# A nanobody against a STAS domain protein, one variant at a time

The target was a STAS domain-containing protein from Nonomuraea. Every structure and every effect on binding described here was computed, and none was measured.

Target sequence: MRLDFSVSLSAGAPVVGVDGEVDLLTADDLYEFLATVIRQRGPRLSVDLRRVTFMDSRGATAMLRARRLARSLGGNLTLVGPSAPAALVLRAVLPDQDLAPPDRTAADVRCPQPHPLG

Starting nanobody, numbered sequentially rather than by an antibody scheme: EVQLVESGGGLVQPGGSLTLSCAASGSTISKVLMAWYRQAPGKKRELVAGISRGGSTLYMDSVKGRFTISRDNAKNSVYLQMNSLRAEDTAVYYCAATVPGPRNPDESKNYWGQGTLVTVSS

Co-folded model of the target and the binder:
């Protein structure tokens, strides 16, 4: 199964939704689409990972690469609501300050901060 | 060198449908990201939909569920099925190919078609 992406705006900033498996076969697709959005819509964006069903280290590396691109252009890439599979891999390869543990009780803890994590 | 030729644009009523086609030559599109962009008068060209070499797709939320991008590698062509058209969909639609650089994929080059006009009007 390939990835599906969507782009929307939240408070004037792009939010890229990712649905599917992010692995060796799809990691390049992830980076290419994120880079496209960064260049077209600006380097300050969020990526919604709630619907990611699987992620491996190649997927996490693609996310890091896209964040580096956004930062090099004066912005940042914020990860929002990573699913349990995505959070597991991202915590293994990202500094703890950039990724909170998965929201294990998102339905029970419905008090998100008004600003995305930076 | 990728050459891209769009077709299928025209005048359609709101709620109508059109299928845009993009025939490619000079390179095999199965190895590159293909996308549709649009540009309304006085506005910046904006990404509408994309399809990766692996078959992954991206849509603007405003068109998701109404537009479908597809690729036929045997015909070296990309399509955009546009349903439930609205006045805000009026634009010149461009097919684009993003070809990664030979040594550095971060140094990609876009190839553009000349565009096909879609007008959604009563």
């Amino acid at each position: 199964m390939r990835l599906d992406f969507s782009v929307s705006l939240s408070a004037g900033a792009p939010v890229v939704g990712v649905d599917g498996e992010v692995d060796l076969l799809t990691a390049d697709d992830l980076y290419e689409f994120l880079a496209t959005v960064i260049r077209q819509r600006g380097p300050r964006l969020s990526v919604d990972l709630r619907r990611v069903t699987f992620m491996d280290s190649r997927g996490a590396t693609a996310m890091l690469r896209a964040r580096r691109l956004a930062r090099s252009l004066g912005g940042n890439l914020t990860l929002v609501g990573p699913s349990a599979p995505a959070a597991l891999v991202l915590r293994a390869v990202l500094p703890d300050q950039d990724l909170a543990p998965p929201d294990r009780t998102a339905a029970d803890v419905r008090c998100p901060q008004p600003h995305p994590l930076g | 060198e990728v050459q891209l030729v769009e077709s299928g644009g025209g005048l359609v009523q709101p709620g109508g449908s059109l299928t845009l086609s993009c025939a490619a030559s000079g390179s095999t599109i199965s190895k590159v990201l293909m996308a549709w962009y649009r540009q309304a008068p006085g506005k910046k060209r904006e990404l509408v939909a994309g399809i990766s070499r692996g078959g992954s797709t991206l849509y603007m939320d405003s068109v998701k569920g109404r537009f479908t991008i597809s690729r036929d590698n045997a015909k070296n062509s990309v399509y955009l099925q546009m349903n439930s058209l609205r006045a805000e969909d009026t634009a010149v639609y461009y097919c684009a190919a993003t070809v990664p650089g030979p040594r550095n994929p971060d140094e990609s080059k876009n190839y553009w078609g000349q565009g096909t006009l879609v007008t959604v009007s009563s």

In the starting model, nanobody residues Thr57, Tyr59 and Asp61 paired backbone to backbone with the target strand carrying Leu3, Phe5 and Val7. On a neighbouring target helix, Asp29 accepted hydrogen bonds from the nanobody's Ser52 and Ser56, while Phe33 lay against the nanobody's Leu33, Ser52 and Leu58. Salt bridges joined nanobody Glu46, Arg53 and Asp106 to target Arg41, Asp28 and Arg65, respectively.

Each variant was built on, and compared with, the baseline: the best design up to that point. All mutations were in the nanobody, and residues below are the nanobody's unless marked as the target's.

## 1. I29V

Ile29 in CDR1, which had no lasting contact with the target, was shortened to valine. Relative to the starting design, predicted binding improved, and I29V entered the baseline. Val29 also stayed off the target, but Arg53 now rested against target Glu32, suggesting an indirect effect on how the loops sat.

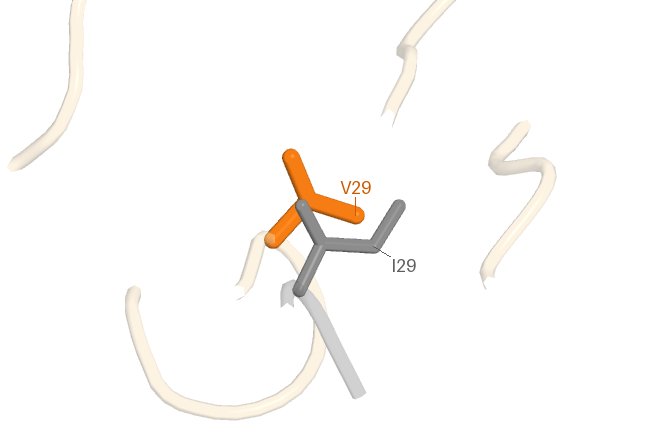
I29V, with the old side chain gray and the new one orange; target residues, blue in other close-ups, are too distant to appear. Throughout, dashed lines are the polar contacts of just the one model drawn; only those that persist from model to model count as bonds in the text.

## 2. L33F/D106N

Leu33 in CDR1 lay against target Glu32 and Phe33. Asp106 in CDR3 formed a salt bridge with target Arg65 and hydrogen bonds with target Tyr31 and Arg39. With L33F/D106N, predicted affinity decreased sharply, and the baseline stood. No reliable binding arrangement emerged. Crowding by the new ring or loss of the negative charge could each have been responsible.

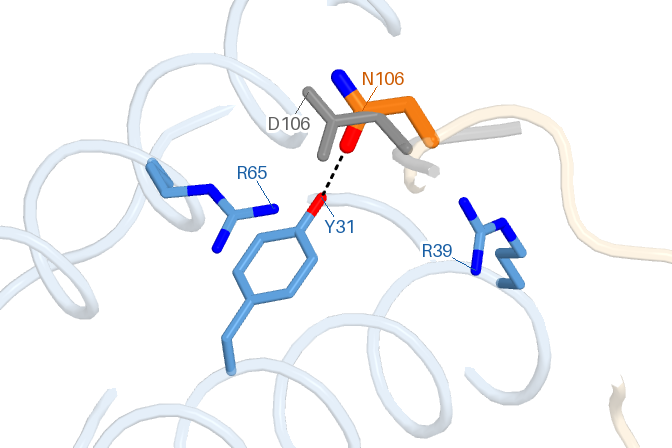
D106N with target Tyr31, Arg39 and Arg65.

## 3. S56H

Ser56 in CDR2 hydrogen-bonded to target Asp29 and to the backbone of target Leu3. Variant S56H behaved in the model as a severely compromised binder and was dropped. The nanobody could not be placed with confidence. An imidazole ring was probably too large to replace a hydroxyl bridging the target's strand and helix.

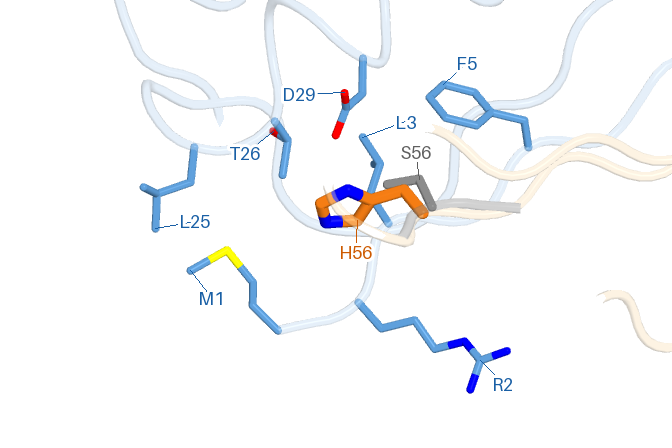
S56H with target Leu3, Phe5 and Asp29.

## 4. G54L/T57S/Y59H

In CDR2, the backbone of Gly54 bonded to target Asp29, while Thr57 and Tyr59 paired with the target strand. When G54L/T57S/Y59H was introduced, the predicted verdict was impaired binding, so none was kept. Strand pairing survived and Ser57 bonded to target Asp4, but Leu54 only grazed target Asp29. The lost hydrogen bond may have mattered, although the three effects could not be separated.

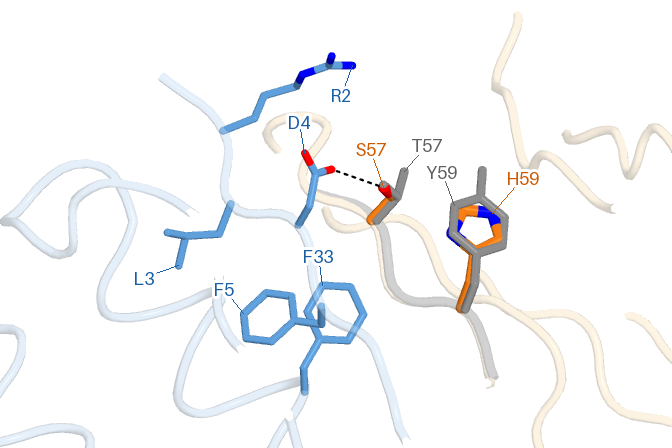
T57S and Y59H with target Leu3, Asp4, Phe5 and Phe33.

## 5. S56Q

Ser56, the link between target Leu3 and Asp29, became glutamine. For this variant, computed binding strength shrank greatly, and serine stayed. The model found no convincing complex. Glutamine can also form hydrogen bonds, so its extra length was the likelier problem.

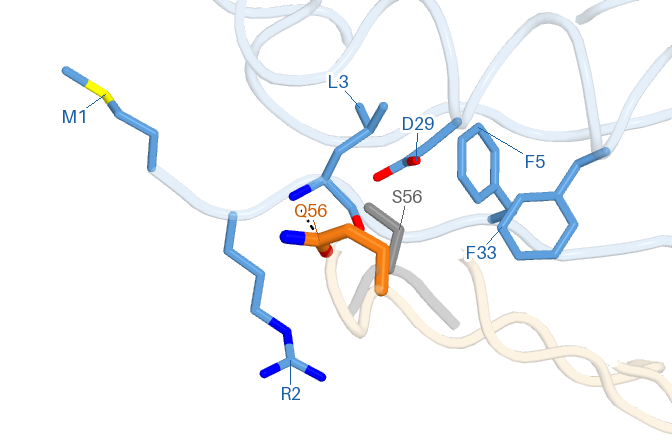
S56Q with target Leu3, Phe5, Asp29 and Phe33.

## 6. T28P/S52A

Thr28 in CDR1 made no consistent contact, whereas Ser52 in CDR2 touched target Phe33 and hydrogen-bonded to target Asp29. Binding was modelled for T28P/S52A, which helped, and both mutations joined the baseline. Ala52 gave up the hydrogen bond but still touched both residues, and Ser56 gained a backbone hydrogen bond to target Asp29. The smaller side chain may have let CDR2 settle closer. Pro28 remained out of contact.

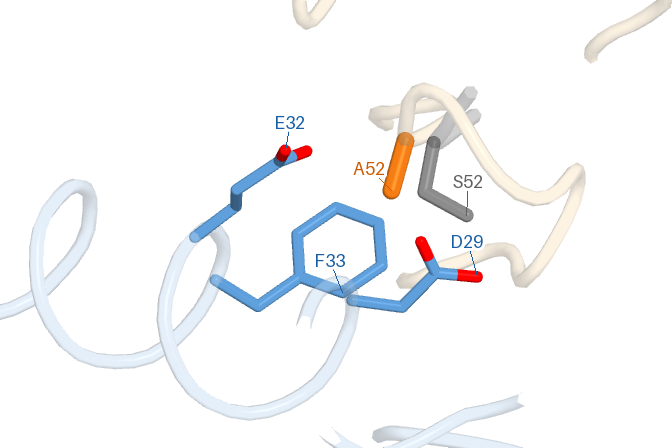
S52A with target Asp29, Glu32 and Phe33.

## 7. A52M/D106G

Ala52 sat against target Asp29 and Phe33, and Asp106 held target Tyr31, Arg39 and Arg65. With A52M/D106G, expected affinity fell steeply, and the pair was discarded. No dependable structure of the complex resulted. Methionine may have overfilled a small space, and glycine could not supply the salt bridge.

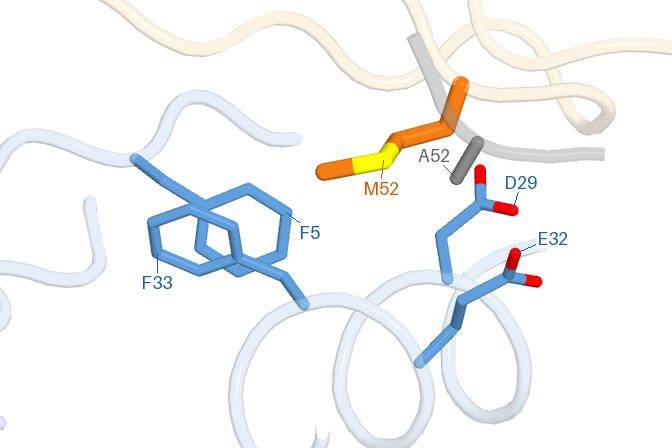
A52M with target Phe5, Asp29, Glu32 and Phe33.

## 8. I51V/S56M/S108D

Ile51 brushed target Phe33, Ser56 engaged target Phe5 and Asp29, and Ser108 in CDR3 hydrogen-bonded to target Arg39. Variant I51V/S56M/S108D was predicted to be a much poorer binder and was set aside.

Val51 changed little, and Asp108 scarcely reached target Arg39. Met56 spread across target Leu3, Phe5 and Thr26 but lacked serine's side-chain bond to target Asp29. Thr57 lost its pairing with target Phe5, and Asp106 lost its bonds to target Tyr31 and Arg65. The added packing apparently did not make up for these polar contacts.

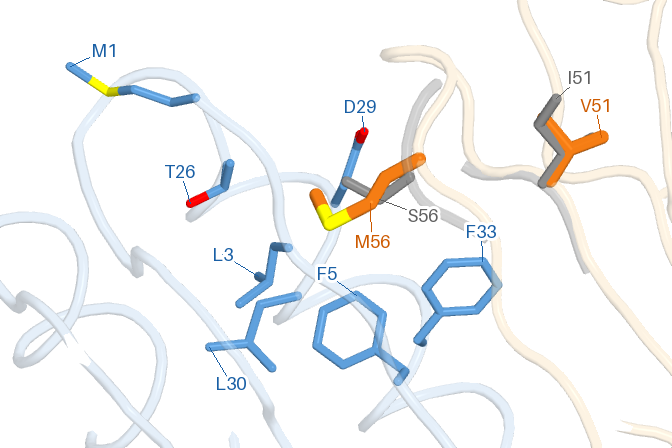
S56M and I51V with target Leu3, Phe5, Thr26, Asp29 and Phe33.

## 9. A52S

Ala52, lying against target Asp29 and Phe33, was returned to serine. When A52S was introduced alone, the computed verdict was a large impairment, and the baseline kept alanine. Ser52 regained its hydrogen bond to target Asp29, but Ser56 lost its backbone bond to that residue and its contact with target Phe5. In this background, the hydroxyl seemed to cost more nearby than it contributed itself.

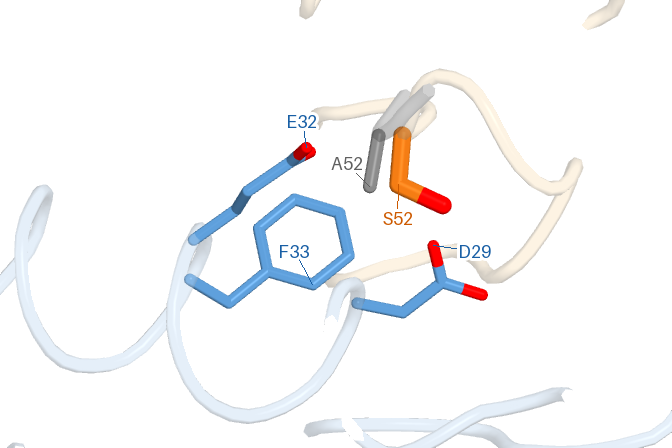
A52S with target Asp29, Glu32 and Phe33.

## 10. G50Y/A52Y/T57M

Gly50 lightly touched target Phe33, Ala52 rested on target Asp29 and Phe33, and Thr57 paired with target Phe5. Binding was modelled for G50Y/A52Y/T57M, which hurt it badly, leaving the baseline unchanged. The nanobody's placement became uncertain. Two tyrosines probably could not fit where such small residues had faced the target helix, though Met57 may also have contributed.

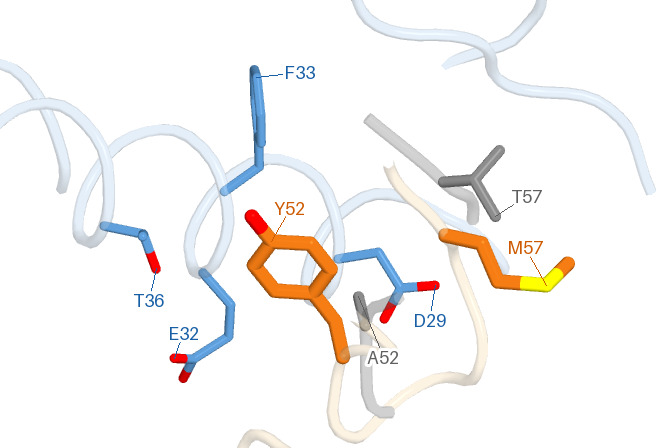
A52Y and T57M with target Asp29, Glu32, Phe33 and Thr36.

## 11. K31I/A52S/K109T

Lys31 in CDR1 and Lys109 in CDR3 had no stable target contacts, while Ala52 touched target Asp29 and Phe33. Relative to the baseline, predicted binding improved with K31I/A52S/K109T, and all three were carried forward.

Ser52 bonded to target Asp29, and Ser56 to the backbone of target Leu3. Val32 met target Glu32 as Arg53 let go of it, and Leu47 met target Thr36. Since A52S alone had fared badly, one or both lysine replacements evidently made the difference. Neither new residue contacted the target, so altered loop shape or reduced positive charge were only possible explanations.

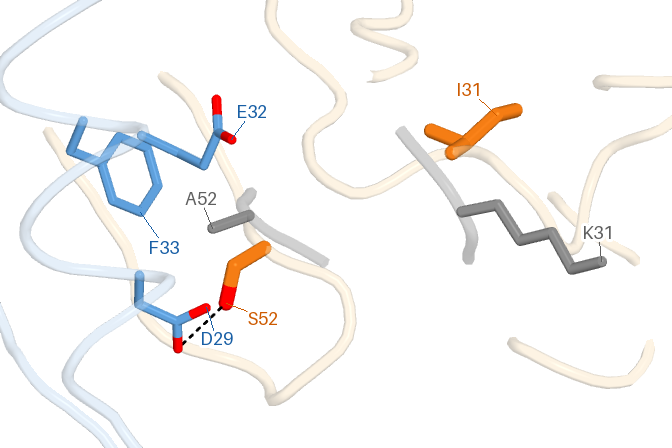
A52S and K31I with target Asp29, Glu32 and Phe33.

## 12. V32F/L33H

Val32 and Leu33 both leaned on target Glu32, and Leu33 also covered target Phe33. For the V32F/L33H variant, modelled binding strength shrank markedly, and neither mutation was retained. Phe32 made no lasting contact, and His33 reached only target Glu32. Losing the hydrophobic contact with target Phe33 was a plausible cause.

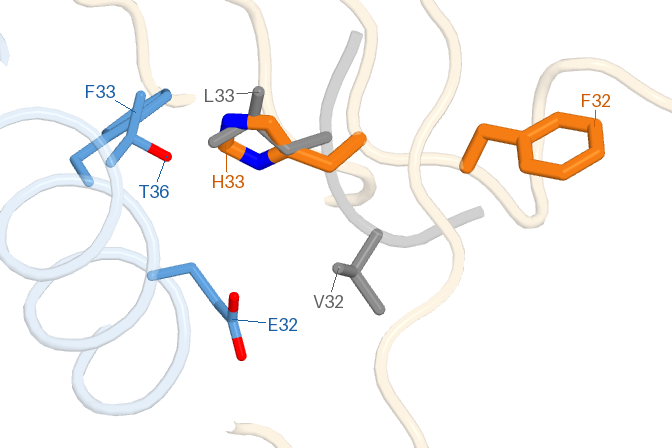
L33H and V32F with target Glu32, Phe33 and Thr36.

## 13. L33N/G55Q/L58F

Leu33 touched target Glu32 and Phe33, Gly55 skimmed target Arg2, and Leu58 nestled among target Phe5, Val7 and Phe33. With L33N/G55Q/L58F, predicted affinity dropped far below the baseline, which stood. The model settled on no trustworthy arrangement, perhaps because both leucines against target Phe33 had changed at once.

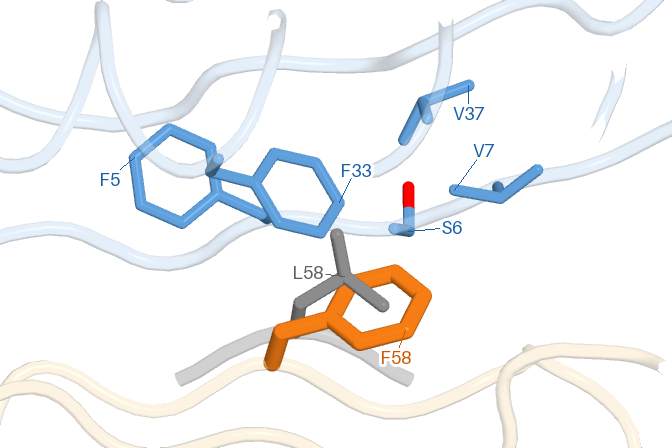
L58F with target Phe5, Val7, Phe33 and Val37.

## 14. L58F

Leu58, between target Phe5, Val7 and Phe33, was now mutated alone. Variant L58F behaved as a far weaker binder in the prediction and was rejected. Phe58 kept both aromatic neighbours but lost target Val7. Ser56 no longer packed against target Leu3, and Thr57 lost its pairing with that residue. This hydrophobic site appeared to suit a branched side chain better than a larger, flat ring.

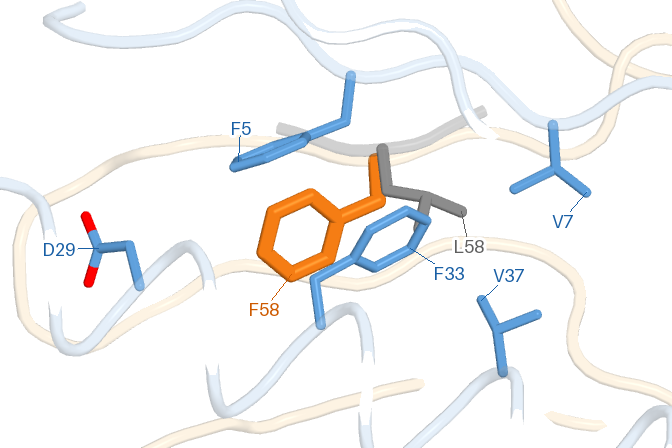
L58F with target Phe5, Val7, Asp29 and Phe33.

## 15. P28T/V32L/G54S

Pro28 had no regular contact, Val32 touched target Glu32, and Gly54 just reached target Met1 and Arg2. Binding was computed for P28T/V32L/G54S, which neither clearly helped nor hurt, so the baseline remained. Leu32 kept the contact with target Glu32, while Ser54 and Ser108 formed hydrogen bonds to target Asp29 and Glu32, respectively. Such bonds may add little when they merely replace bonds to water.

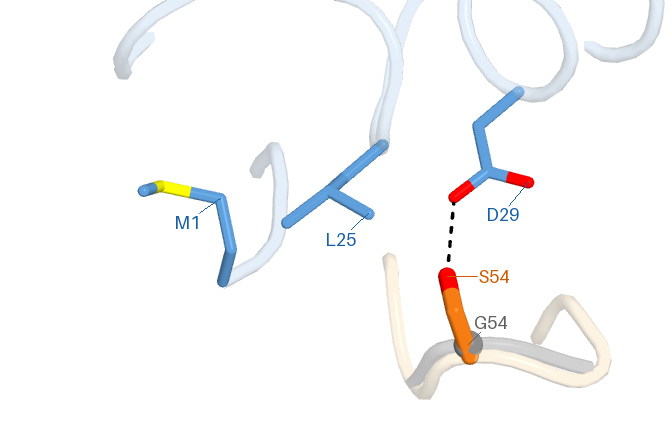
G54S with target Met1, Leu25 and Asp29.

## 16. V32L/N104D/S108R

Val32 rested on target Glu32, which Ser108 only grazed, and Asn104 in CDR3 had no steady partner. Relative to the baseline, predicted binding deteriorated with V32L/N104D/S108R, and the variant was dropped. Arg108 lay near target Arg39, where the like charges probably repelled. Leu32 and Leu47 also lost their contacts, although Arg53 gained a salt bridge to target Glu32, so no single cause was established.

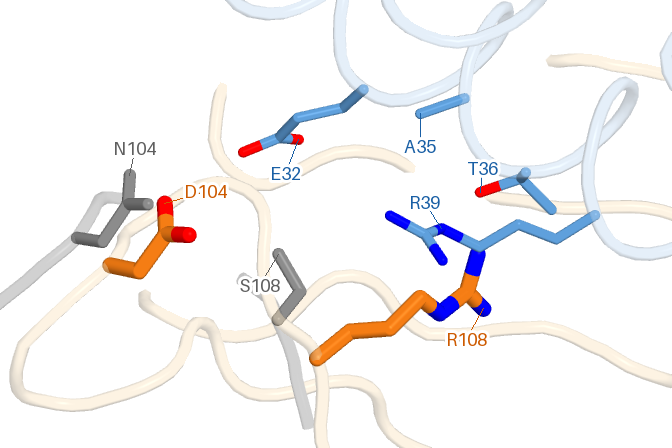
S108R and N104D with target Glu32, Thr36 and Arg39.

## 17. S56R

Ser56 still bridged target Leu3 and Asp29. When S56R was introduced, the predicted verdict was severe impairment, and serine was retained. No credible bound arrangement was found. Arginine complements the charge of target Asp29, but its bulk probably excluded it, as with histidine and glutamine.

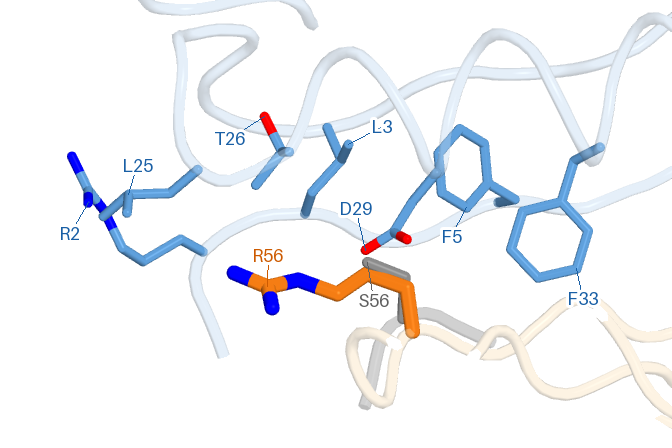
S56R with target Arg2, Leu3, Phe5 and Asp29.

## The best design and what the target wants

Variant 11 was the best overall, with a confidently modelled interface and far better predicted binding than the start. Its net mutations were T28P/I29V/K31I/K109T, since position 52 had returned to serine. None made steady target contact, so their benefit was presumably indirect.

Final nanobody: EVQLVESGGGLVQPGGSLTLSCAASGSPVSIVLMAWYRQAPGKKRELVAGISRGGSTLYMDSVKGRFTISRDNAKNSVYLQMNSLRAEDTAVYYCAATVPGPRNPDESTNYWGQGTLVTVSS

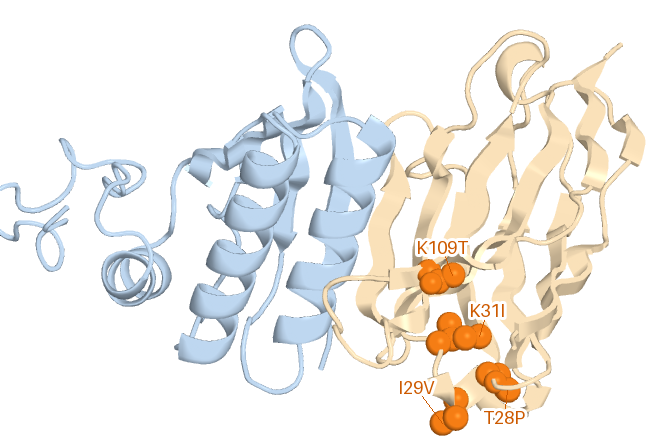
The final complex, with the target pale blue, the nanobody pale orange and side chains that differ from the start as orange spheres.

The predictions favored a nanobody that paired its backbone at positions 57, 59 and 61 with the target strand and placed leucines at 33 and 58 against target Phe33. Beside target Asp29, they favored small residues: serine at 56, and serine or alanine at 52, depending on the surrounding sequence. Acidic residues at 46 and 106 met target Arg41 and Arg65, although neither was tested alone.

The predictions argued most directly against larger side chains at 56 and phenylalanine at 58. Combined mutations also cautioned against bulk at 50 and 52, aromatic or polar residues at 33, loss of the charge at 106, and a positive charge near target Arg39. The favored approach was to preserve this closely fitted core and vary the loop residues just outside it.